User: A binder for this site on the YlxR family protein from Actinomycetota has to handle hydrophobic side chains, exposed backbone, and acidic and basic groups, all close together. How does an antibody Fv go about that?

The target is: MTPRRTCIGCRRVRPQDELVRVARTAQGELVLSRRQPGRGAWLCPGSPVCLAAAERRGGFARALRASVSAEAVATLRERLGA

The starting Fv is: VH: EVQLQESGPSLVKPSQTLSLTCSVTGDSISDYYNSWIRKFPGNKLEYMGYIRYNGRTVYHPSLKSRISITRDTSKNQYYLQLNSVTTEDTATYYCASKFPEVWGAGTTVTVSS VL: DIVLTQSPATLSVTPGDSVSLSCRASQSIGEVLHWYQQKSHESPRLLIKYVFFLQSGIPSRFSGSGSGTDFTLSINSVETEDFGMYFCQQNYRKARTFGGGTKLEIK

This is the structural model for those sequences.
């Protein structure tokens, strides 16, 4: 049974294989990785709407239980192409 | 549905500036990153650069001295200028949206005397 | 620049064969890698985004794997419509780059 996760943007619950995992490194960088240790924030892949909603709601900081800089989010946005 | 269409000359002389237009329908160019990509004879692709939703640009380092990407959001168009072309710039030029996800049909540009 | 090295350059197969196409990055790019198909006289088509995510309308015989520097596109039971060029592409750094491509051709 595939674990289910909530997209921090649209708030829909999906199998985790349908979402990308965003994780925070010790240096505070946001990376797309299923293998990075720690908490994950889950997001619909390639969705500008979901990314914008997550930013607006403070969803990254809440899901990762850590502060998230504007620079870290900007880097993530580049990698998502939105 | 987002659609992209390239337009511009098919033949450009060496040392001239290549200018292409990408016309976008279906969504605003201010919603996504928009790119220029070219395919050389021999099936090699080069990511030339892109313009972000906020108008700031990124260029491939090898082209940085002679490339310019601009846009006109009121026309929903973005543009490529490539200065000082040589025969090595002969390629099929594509405009593309997002990372990219959607591609134009491409326009073949030959640089020849 | 992040260099993406694809191998083999050409892969000759019979329809029904299963194949794997390799993409290796010169530095870690996490999972920020995409796969494209380009058939003769067509624009490139996105097959897989972020290593694993199959685009809508792409057959389930296509799949992707890998992380960091080593990535694979797999085609289970190649069909005649699959022949053409395959490219990997990274968005990890601002200077986005493509791999050199693999040509999948009929034996």
């Amino acid at each position: 049974m595939t674990p289910r996760r909530t997209c921090i943007g649209c708030r829909r619950v999906r199998p985790q294989d349908e979402l990308v995992r965003v994780a925070r490194t010790a240096q505070g960088e946001l990376v797309l990785s299923r293998r990075q240790p720690g908490r994950g924030a889950w997001l619909c892949p390639g969705s500008p709407v979901c990314l914008a909603a997550a930013e607006r709601r403070g969803g990254f900081a809440r899901a990762l239980r850590a502060s998230v800089s504007a620079e870290a989010v900007a880097t993530l946005r580049e990698r998502l192409g939105a | 549905e987002v659609q992209l269409q390239e337009s511009g000359p098919s033949l450009v002389k060496p040392s001239q500036t290549l200018s292409l237009t990408c016309s976008v329908t279906g969504d605003s160019i201010s919603d996504y990153y928009n790119s220029w990509i070219r395919k050389f004879p021999g099936n090699k692709l080069e990511y030339m650069g892109y313009i972000r939703y906020n108008g700031r640009t990124v260029y491939h380092p090898s082209l940085k001295s002679r490339i310019s990407i601009t846009r006109d959001t009121s026309k929903n168009q973005y543009y490529l200028q490539l200065n000082s072309v040589t025969t090595e710039d002969t390629a099929t030029y594509y405009c593309a949206s997002k990372f990219p996800e959607v591609w134009g049909a491409g326009t073949t540009v030959t640089v020849s005397s | 620049d992040i260099v993406l090295t694809q191998s083999p350059a050409t892969l000759s197969v019979t329809p029904g064969d299963s194949v794997s196409l390799s993409c290796r990055a010169s530095q870690s790019i996490g999972e920020v890698l995409h796969w494209y198909q380009q058939k003769s006289h067509e624009s490139p088509r996105l097959l897989i985004k972020y290593v694993f995510f199959l685009q809508s309308g792409i057959p389930s015989r296509f799949s992707g794997s890998g992380s960091g520097t080593d990535f694979t596109l797999s085609i289970n039971s190649v069909e005649t419509e699959d022949f053409g060029m395959y490219f990997c592409q990274q968005n990890y750094r601002k200077a986005r780059t493509f791999g050199g491509g693999t040509k999948l051709e009929i034996k």

Reply: First, the structures and outcomes here are all computed, with a prediction model's interface score judging each change in place of an assay. H: and L: mark heavy and light chain residues, target residues have no prefix, and numbering is sequential along each chain.

At the start, the heavy chain gathers around E78, in a helix near the target's C-terminus. The light chain covers a hydrophobic patch made of V20, L32, P45 and L80, and follows the strand from L32 to R34. Each trial is compared with the parent sequence, meaning the best design so far.

User: What does H:Y33R do in CDR-H1?

Reply: Predicted affinity is about unchanged, so the parent sequence stays. The tyrosine hydrogen-bonds to E78 and packs against E78, G81 and A82. Arginine forms a salt bridge with E78 and bonds to its backbone, but gives up the packing, while H:Y53 loses hold of R77. The new and lost contacts may roughly cancel.

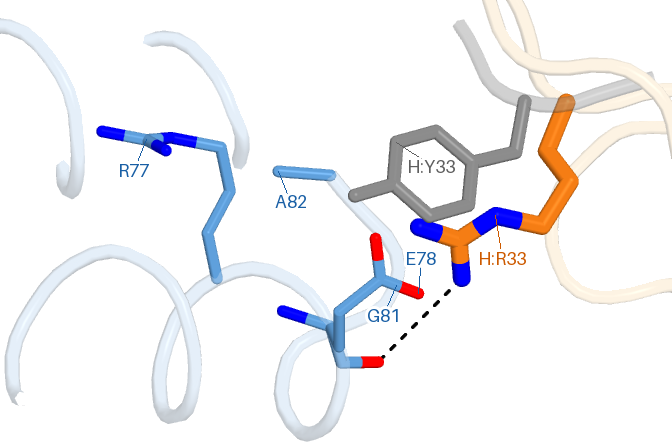
H:Y33R beside target R77, E78, G81 and A82, with the old side chain gray, the new one orange and target residues blue. In every panel, a dashed line is a polar contact in that particular model; the text counts only contacts that most of the models share.

User: And L:V32Y, in CDR-L1?

Reply: It underperforms in silico and is dropped. The valine rests against target L32 and R79, whereas the tyrosine variant cannot be placed reliably on the target. The ring may be too big for that space, though this is an inference.

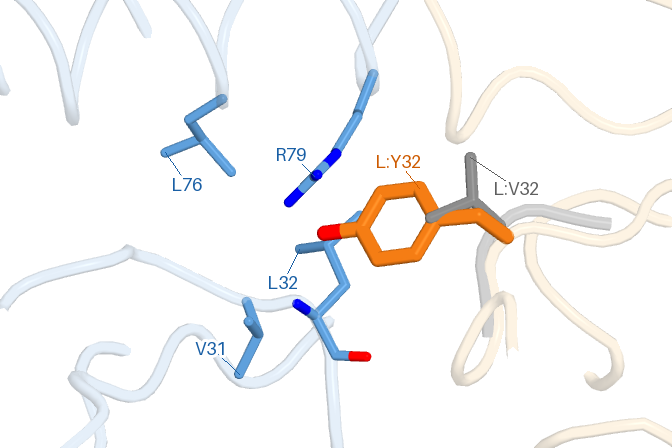
L:V32Y laid onto the parent sequence's pose, near target V31, L32, L76 and R79.

User: How does H:Y53D fare in CDR-H2?

Reply: It ties by the score and is not kept. Tyrosine packs against R77 and hydrogen-bonds to it. Aspartate could in principle pair with that arginine, but the short side chain makes no lasting contact. The hold on R77 appears dispensable.

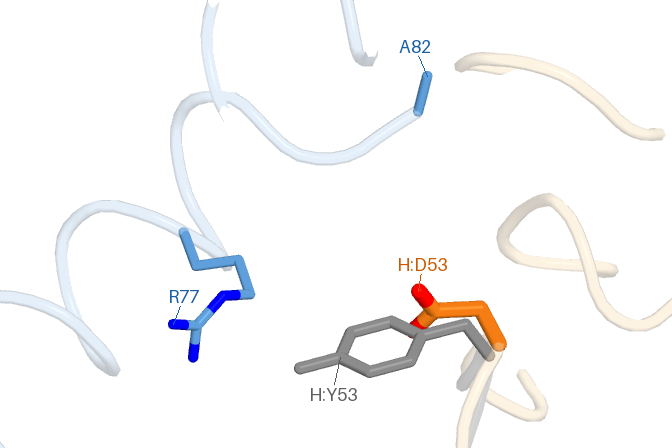
H:Y53D with target R77 and A82.

User: What about its neighbor, with H:R52S?

Reply: There is no clear predicted change, and arginine stays. Serine gives up the salt bridge and packing with E78, and the hydrogen bonds from H:Y33 to E78 and from L:Y50 to the R79 backbone also go. Perhaps the salt bridge is worth little because water solvates both charges well once they are apart.

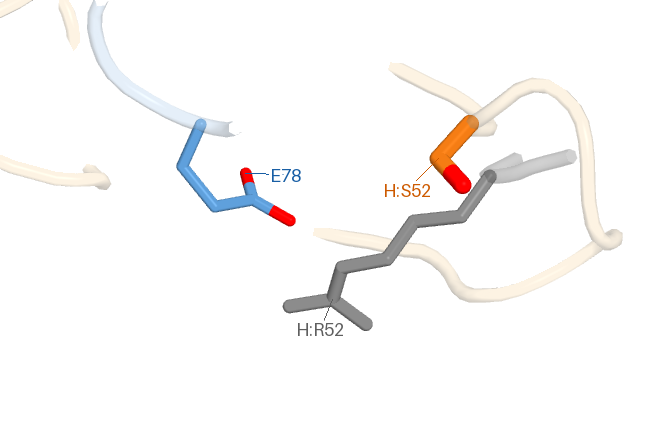
H:R52S with target E78.

User: Suppose H:R52N comes together with L:R93E in CDR-L3?

Reply: The pair performs on a par with the parent sequence in silico, so neither is adopted. Asparagine only grazes E78, where arginine forms a salt bridge. L:R93 puts a positive charge near R79, and glutamate removes that potential repulsion without finding a steady partner. Both changes may be minor, or they may offset each other.

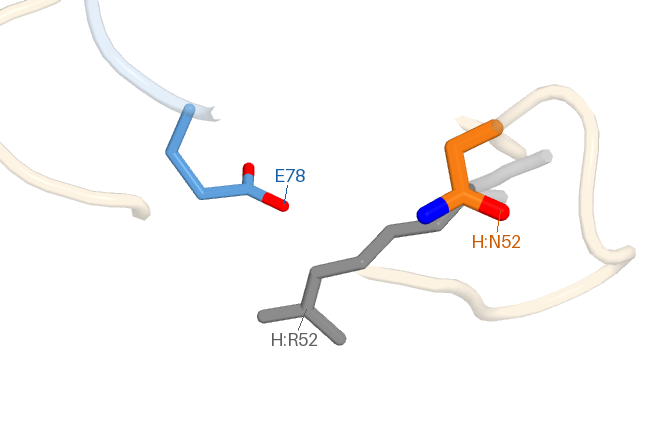
H:R52N with target E78.

User: What happens with H:R52K plus L:E31F in CDR-L1?

Reply: That is a large predicted loss, and both are discarded. No dependable binding arrangement emerges. In the parent sequence, H:R52 pairs with E78, while L:E31 lies along L32, S33 and R34 and hydrogen-bonds to the R34 backbone, which a phenyl ring cannot do. Since H:52 tolerates serine, suspicion falls on L:E31F, but this trial does not isolate it.

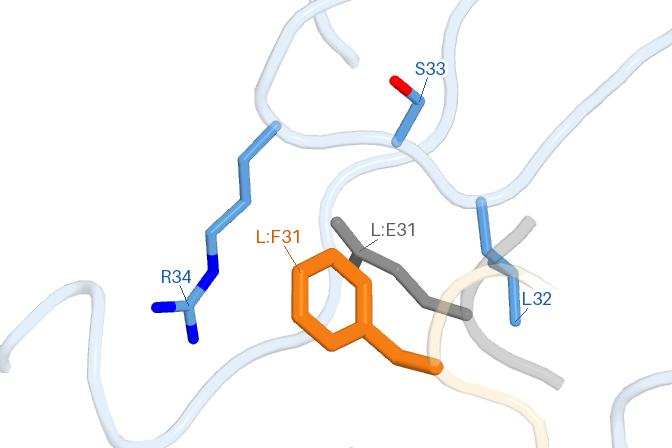
L:E31F with target L32, S33 and R34.

User: What comes of L:Y50F in CDR-L2?

Reply: Predicted affinity increases, and this becomes the parent sequence. Tyrosine sits on V20, L32, P45 and L80 and hydrogen-bonds to the backbone of R79 and L80. Phenylalanine loses those bonds, keeps the packing and adds G46. Burying a hydroxyl means stripping away its water, and in this hydrophobic patch the bonds may not repay that cost.

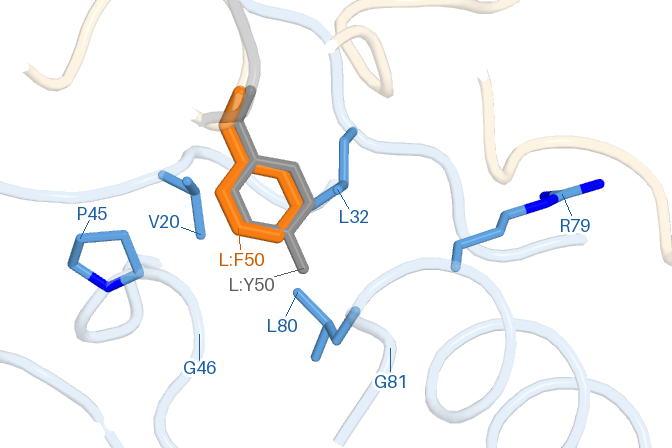
L:Y50F among target V20, L32, P45, G46, R79, L80 and G81.

User: And L:F52Y, in the same loop?

Reply: The two are level by the score, so phenylalanine remains. Either ring leans on R34, and the added hydroxyl makes no bond to the target. Framework residue L:K49 regains a contact with P45, to no evident benefit.

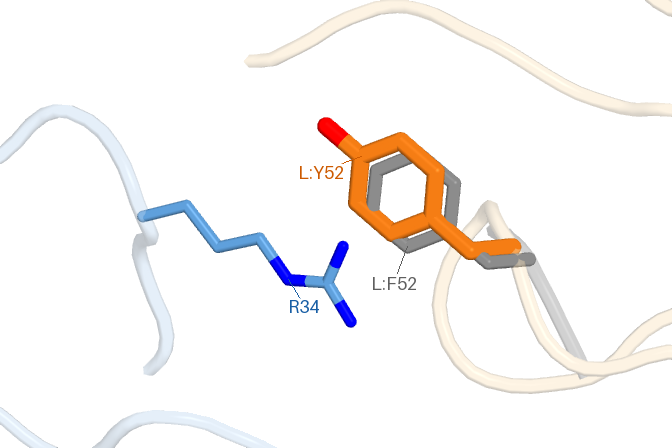
L:F52Y with target R34.

User: What does H:K98L do in CDR-H3?

Reply: It is inferior by the score and is set aside. Lysine and leucine both merely brush G81, so the contacts do not explain the result. The lysine's charge or its influence on loop shape might matter.

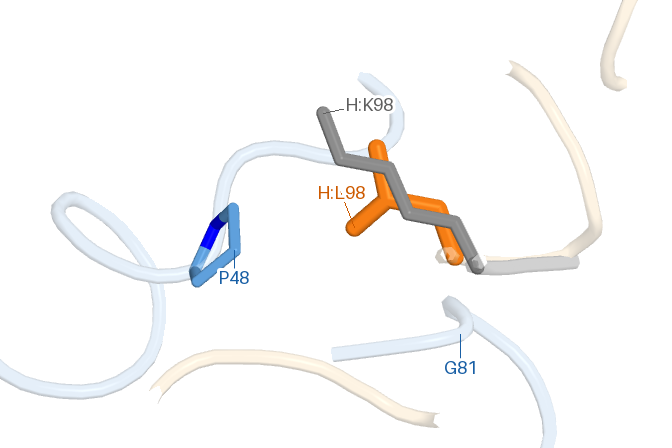
H:K98L with target P48 and G81.

User: Back in CDR-H2, how about H:Y53K?

Reply: This variant outperforms the parent sequence in silico and replaces it. Tyrosine packs against R77, whereas lysine only skims P48 and A82, and L:K49 again meets P45. A flexible side chain may suit the end of the target chain, but such light contacts offer no firm explanation.

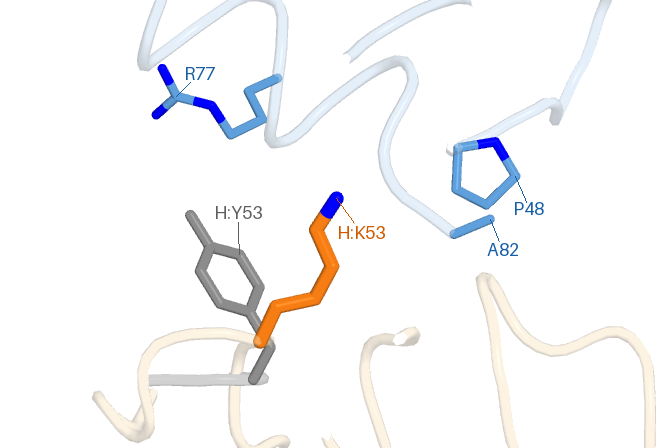
H:Y53K with target P48, R77 and A82.

User: What about L:F50L together with L:N91H in CDR-L3?

Reply: Predicted affinity decreases, and neither is carried forward. Leucine only grazes the patch that phenylalanine covers. Histidine packs against R79, which asparagine hardly reaches, but the heavy chain loses packing on P48 and E78. An underfilled patch is a plausible cause, although the histidine could share the blame.

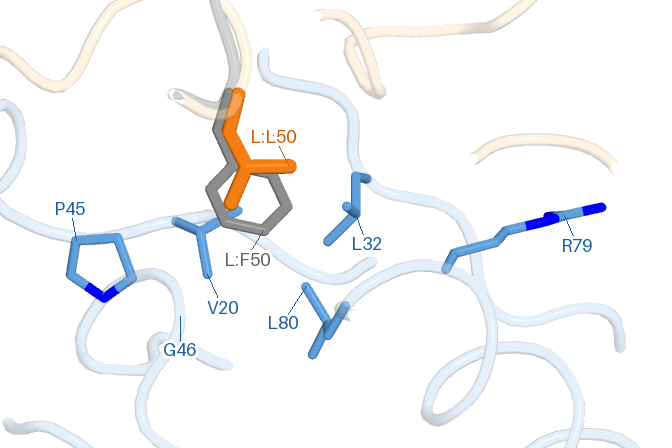
L:F50L among target V20, L32, P45, G46, R79 and L80.

User: And L:F50Y, now that H:K53 is present?

Reply: The result is a predicted loss, so phenylalanine stays. Tyrosine recovers a hydrogen bond to the R79 backbone but leaves G46. L:K94 gains contact with E78, while H:Y33 stops packing there and L:R96 loses its bond to the E78 backbone. The ring without a hydroxyl is thus favored in both backgrounds.

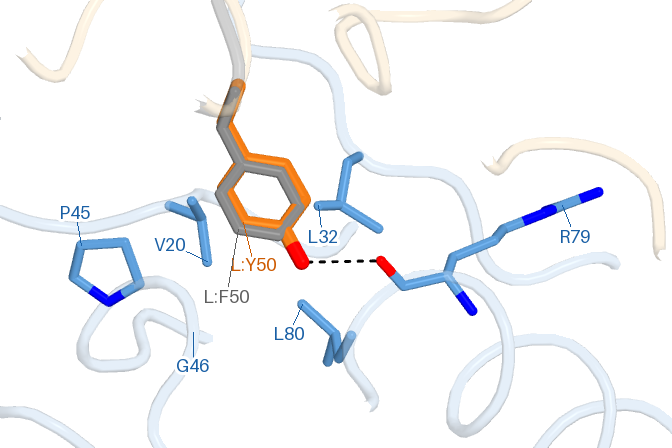
L:F50Y among target V20, L32, P45, G46, R79 and L80.

User: How does L:G30Y do in CDR-L1?

Reply: It is superior by the score and joins the parent sequence. Glycine, with no side chain, scarcely reaches target L32. Tyrosine lies against V31 on the same strand, probably helping by covering more hydrophobic surface. Elsewhere, H:K53 gains a hydrogen bond to the A82 backbone, while H:Y33 loses one and contacts with P45 and P48 lapse.

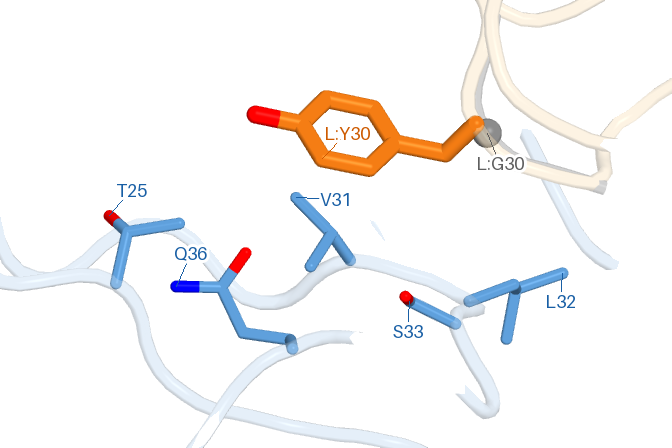
L:G30Y with target T25, V31, L32, S33 and Q36.

User: What follows from H:R52F with L:E31P?

Reply: The pair underperforms badly in silico and is rejected. The complex is too uncertain to read contacts from. Phenylalanine cannot keep the salt bridge to E78. L:E31 now bonds backbone to backbone with target L32 as well as bonding to R34, and proline, which lacks an amide hydrogen, could disrupt that pairing. Again, the two effects cannot be separated.

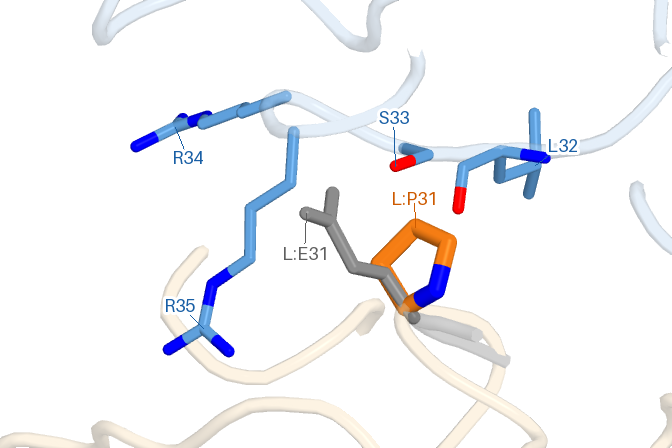
L:E31P laid onto the parent sequence's pose, beside target L32, S33, R34 and R35.

User: And L:F53I in CDR-L2 with L:Y92Q in CDR-L3?

Reply: Together they bring a predicted gain, and both enter the parent sequence. Isoleucine keeps the phenylalanine's contacts with E18 and L19, leaves V20 and P45, and reaches D17. Glutamine gives up the tyrosine's hydrogen bond to E29, but keeps the packing and backbone bond with R79 and adds another bond to it. Packing also appears on P48, E78 and G81. An amide is a reasonable partner for arginine, but neither change can be credited alone.

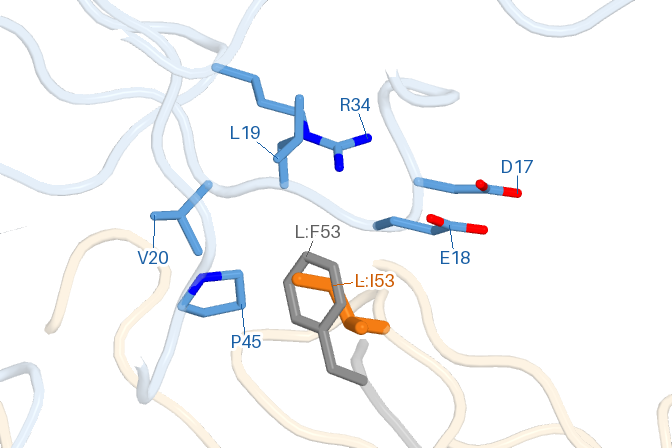
L:F53I with target D17, E18, L19, V20, R34 and P45.

User: What does L:R96K do in CDR-L3?

Reply: Predicted affinity holds about steady, and arginine is retained. It hydrogen-bonds to the E78 backbone, while the shorter lysine makes only glancing contact. That bond seems to contribute little, at least while the positive charge remains.

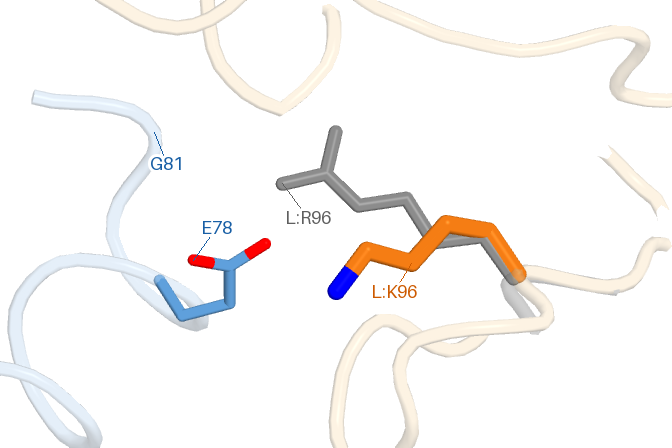
L:R96K with target E78 and G81.

User: How about H:K53I in CDR-H2?

Reply: It matches the parent sequence in silico, so lysine stays. Lysine packs against A82 and bonds to its backbone, while isoleucine hardly meets it. New packing of H:R52 on E78 and H:K98 on G46 may compensate. A positive charge is apparently not essential here.

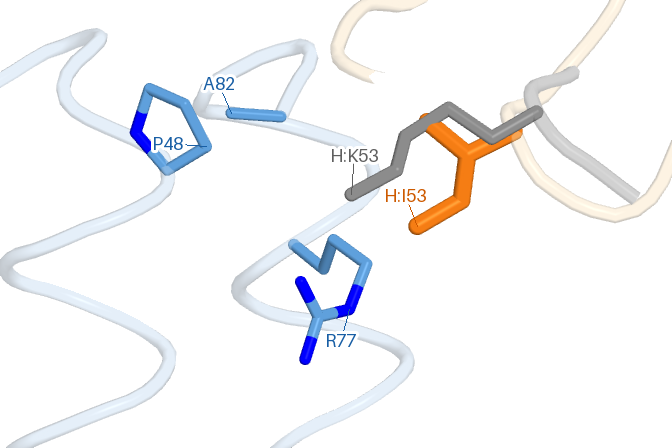
H:K53I with target P48, R77 and A82.

User: And L:I53K, in CDR-L2?

Reply: It is neither a predicted gain nor a loss, and is not taken up. Isoleucine rests on D17, E18 and L19. Lysine packs against E18 and P45 and bonds backbone to backbone with D17, but forms no salt bridge with either acid. L:F52 reaches D17, while L:Q92 loses a bond to R79 and some packing on P48 and E78 goes, so the exchange seems to even out.

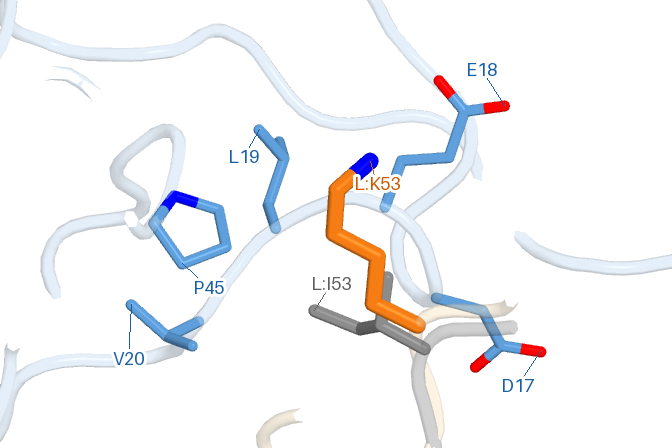
L:I53K with target D17, E18, L19, V20 and P45.

User: Which design is best overall?

Reply: It is the one carrying H:Y53K, L:G30Y, L:Y50F, L:F53I and L:Y92Q. It far outperforms the start in silico and its interface is modelled with confidence, though real binding is unknown.

Its sequence is: VH: EVQLQESGPSLVKPSQTLSLTCSVTGDSISDYYNSWIRKFPGNKLEYMGYIRKNGRTVYHPSLKSRISITRDTSKNQYYLQLNSVTTEDTATYYCASKFPEVWGAGTTVTVSS VL: DIVLTQSPATLSVTPGDSVSLSCRASQSIYEVLHWYQQKSHESPRLLIKFVFILQSGIPSRFSGSGSGTDFTLSINSVETEDFGMYFCQQNQRKARTFGGGTKLEIK

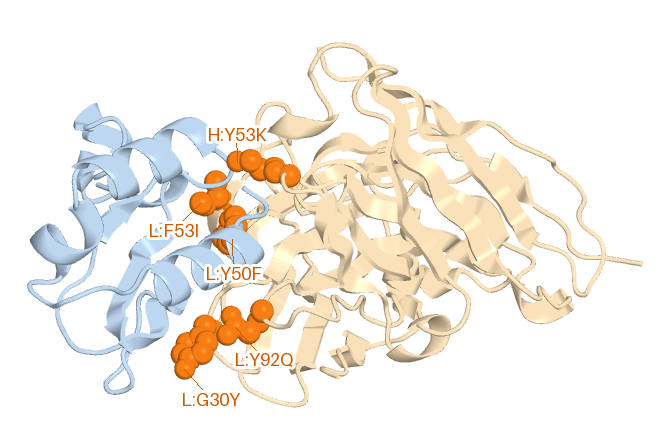
The whole final complex, with the target pale blue, the binder pale orange and side chains that differ from the start as orange spheres.

User: So what does this target want from a binder?

Reply: The predictions favor hydrophobic coverage by the light chain: phenylalanine at L:50 on V20, L32, P45 and L80, tyrosine at L:30 on V31, and a compact valine at L:32. They support keeping L:E31 along the L32 to R34 strand, although it is only ever changed alongside H:R52. L:I53 by the D17 to L19 stretch and L:Q92 on R79 are favored as a pair.

H:Y33, H:Y50, H:R52 and L:R96 surround E78 with polar groups, yet the single changes tried among them make little difference. At H:53, lysine is preferred to tyrosine, and isoleucine does about as well as lysine. Lysine is also favored at H:98, where it bonds to the G46 backbone in the final model.

The predictions argue against tyrosine at L:32 or L:50, leucine at H:98, L:F50L combined with L:N91H, and above all the paired replacements of L:E31 and H:R52. Placing an opposite charge near E78, R77 or R79 brings no predicted advantage in these trials.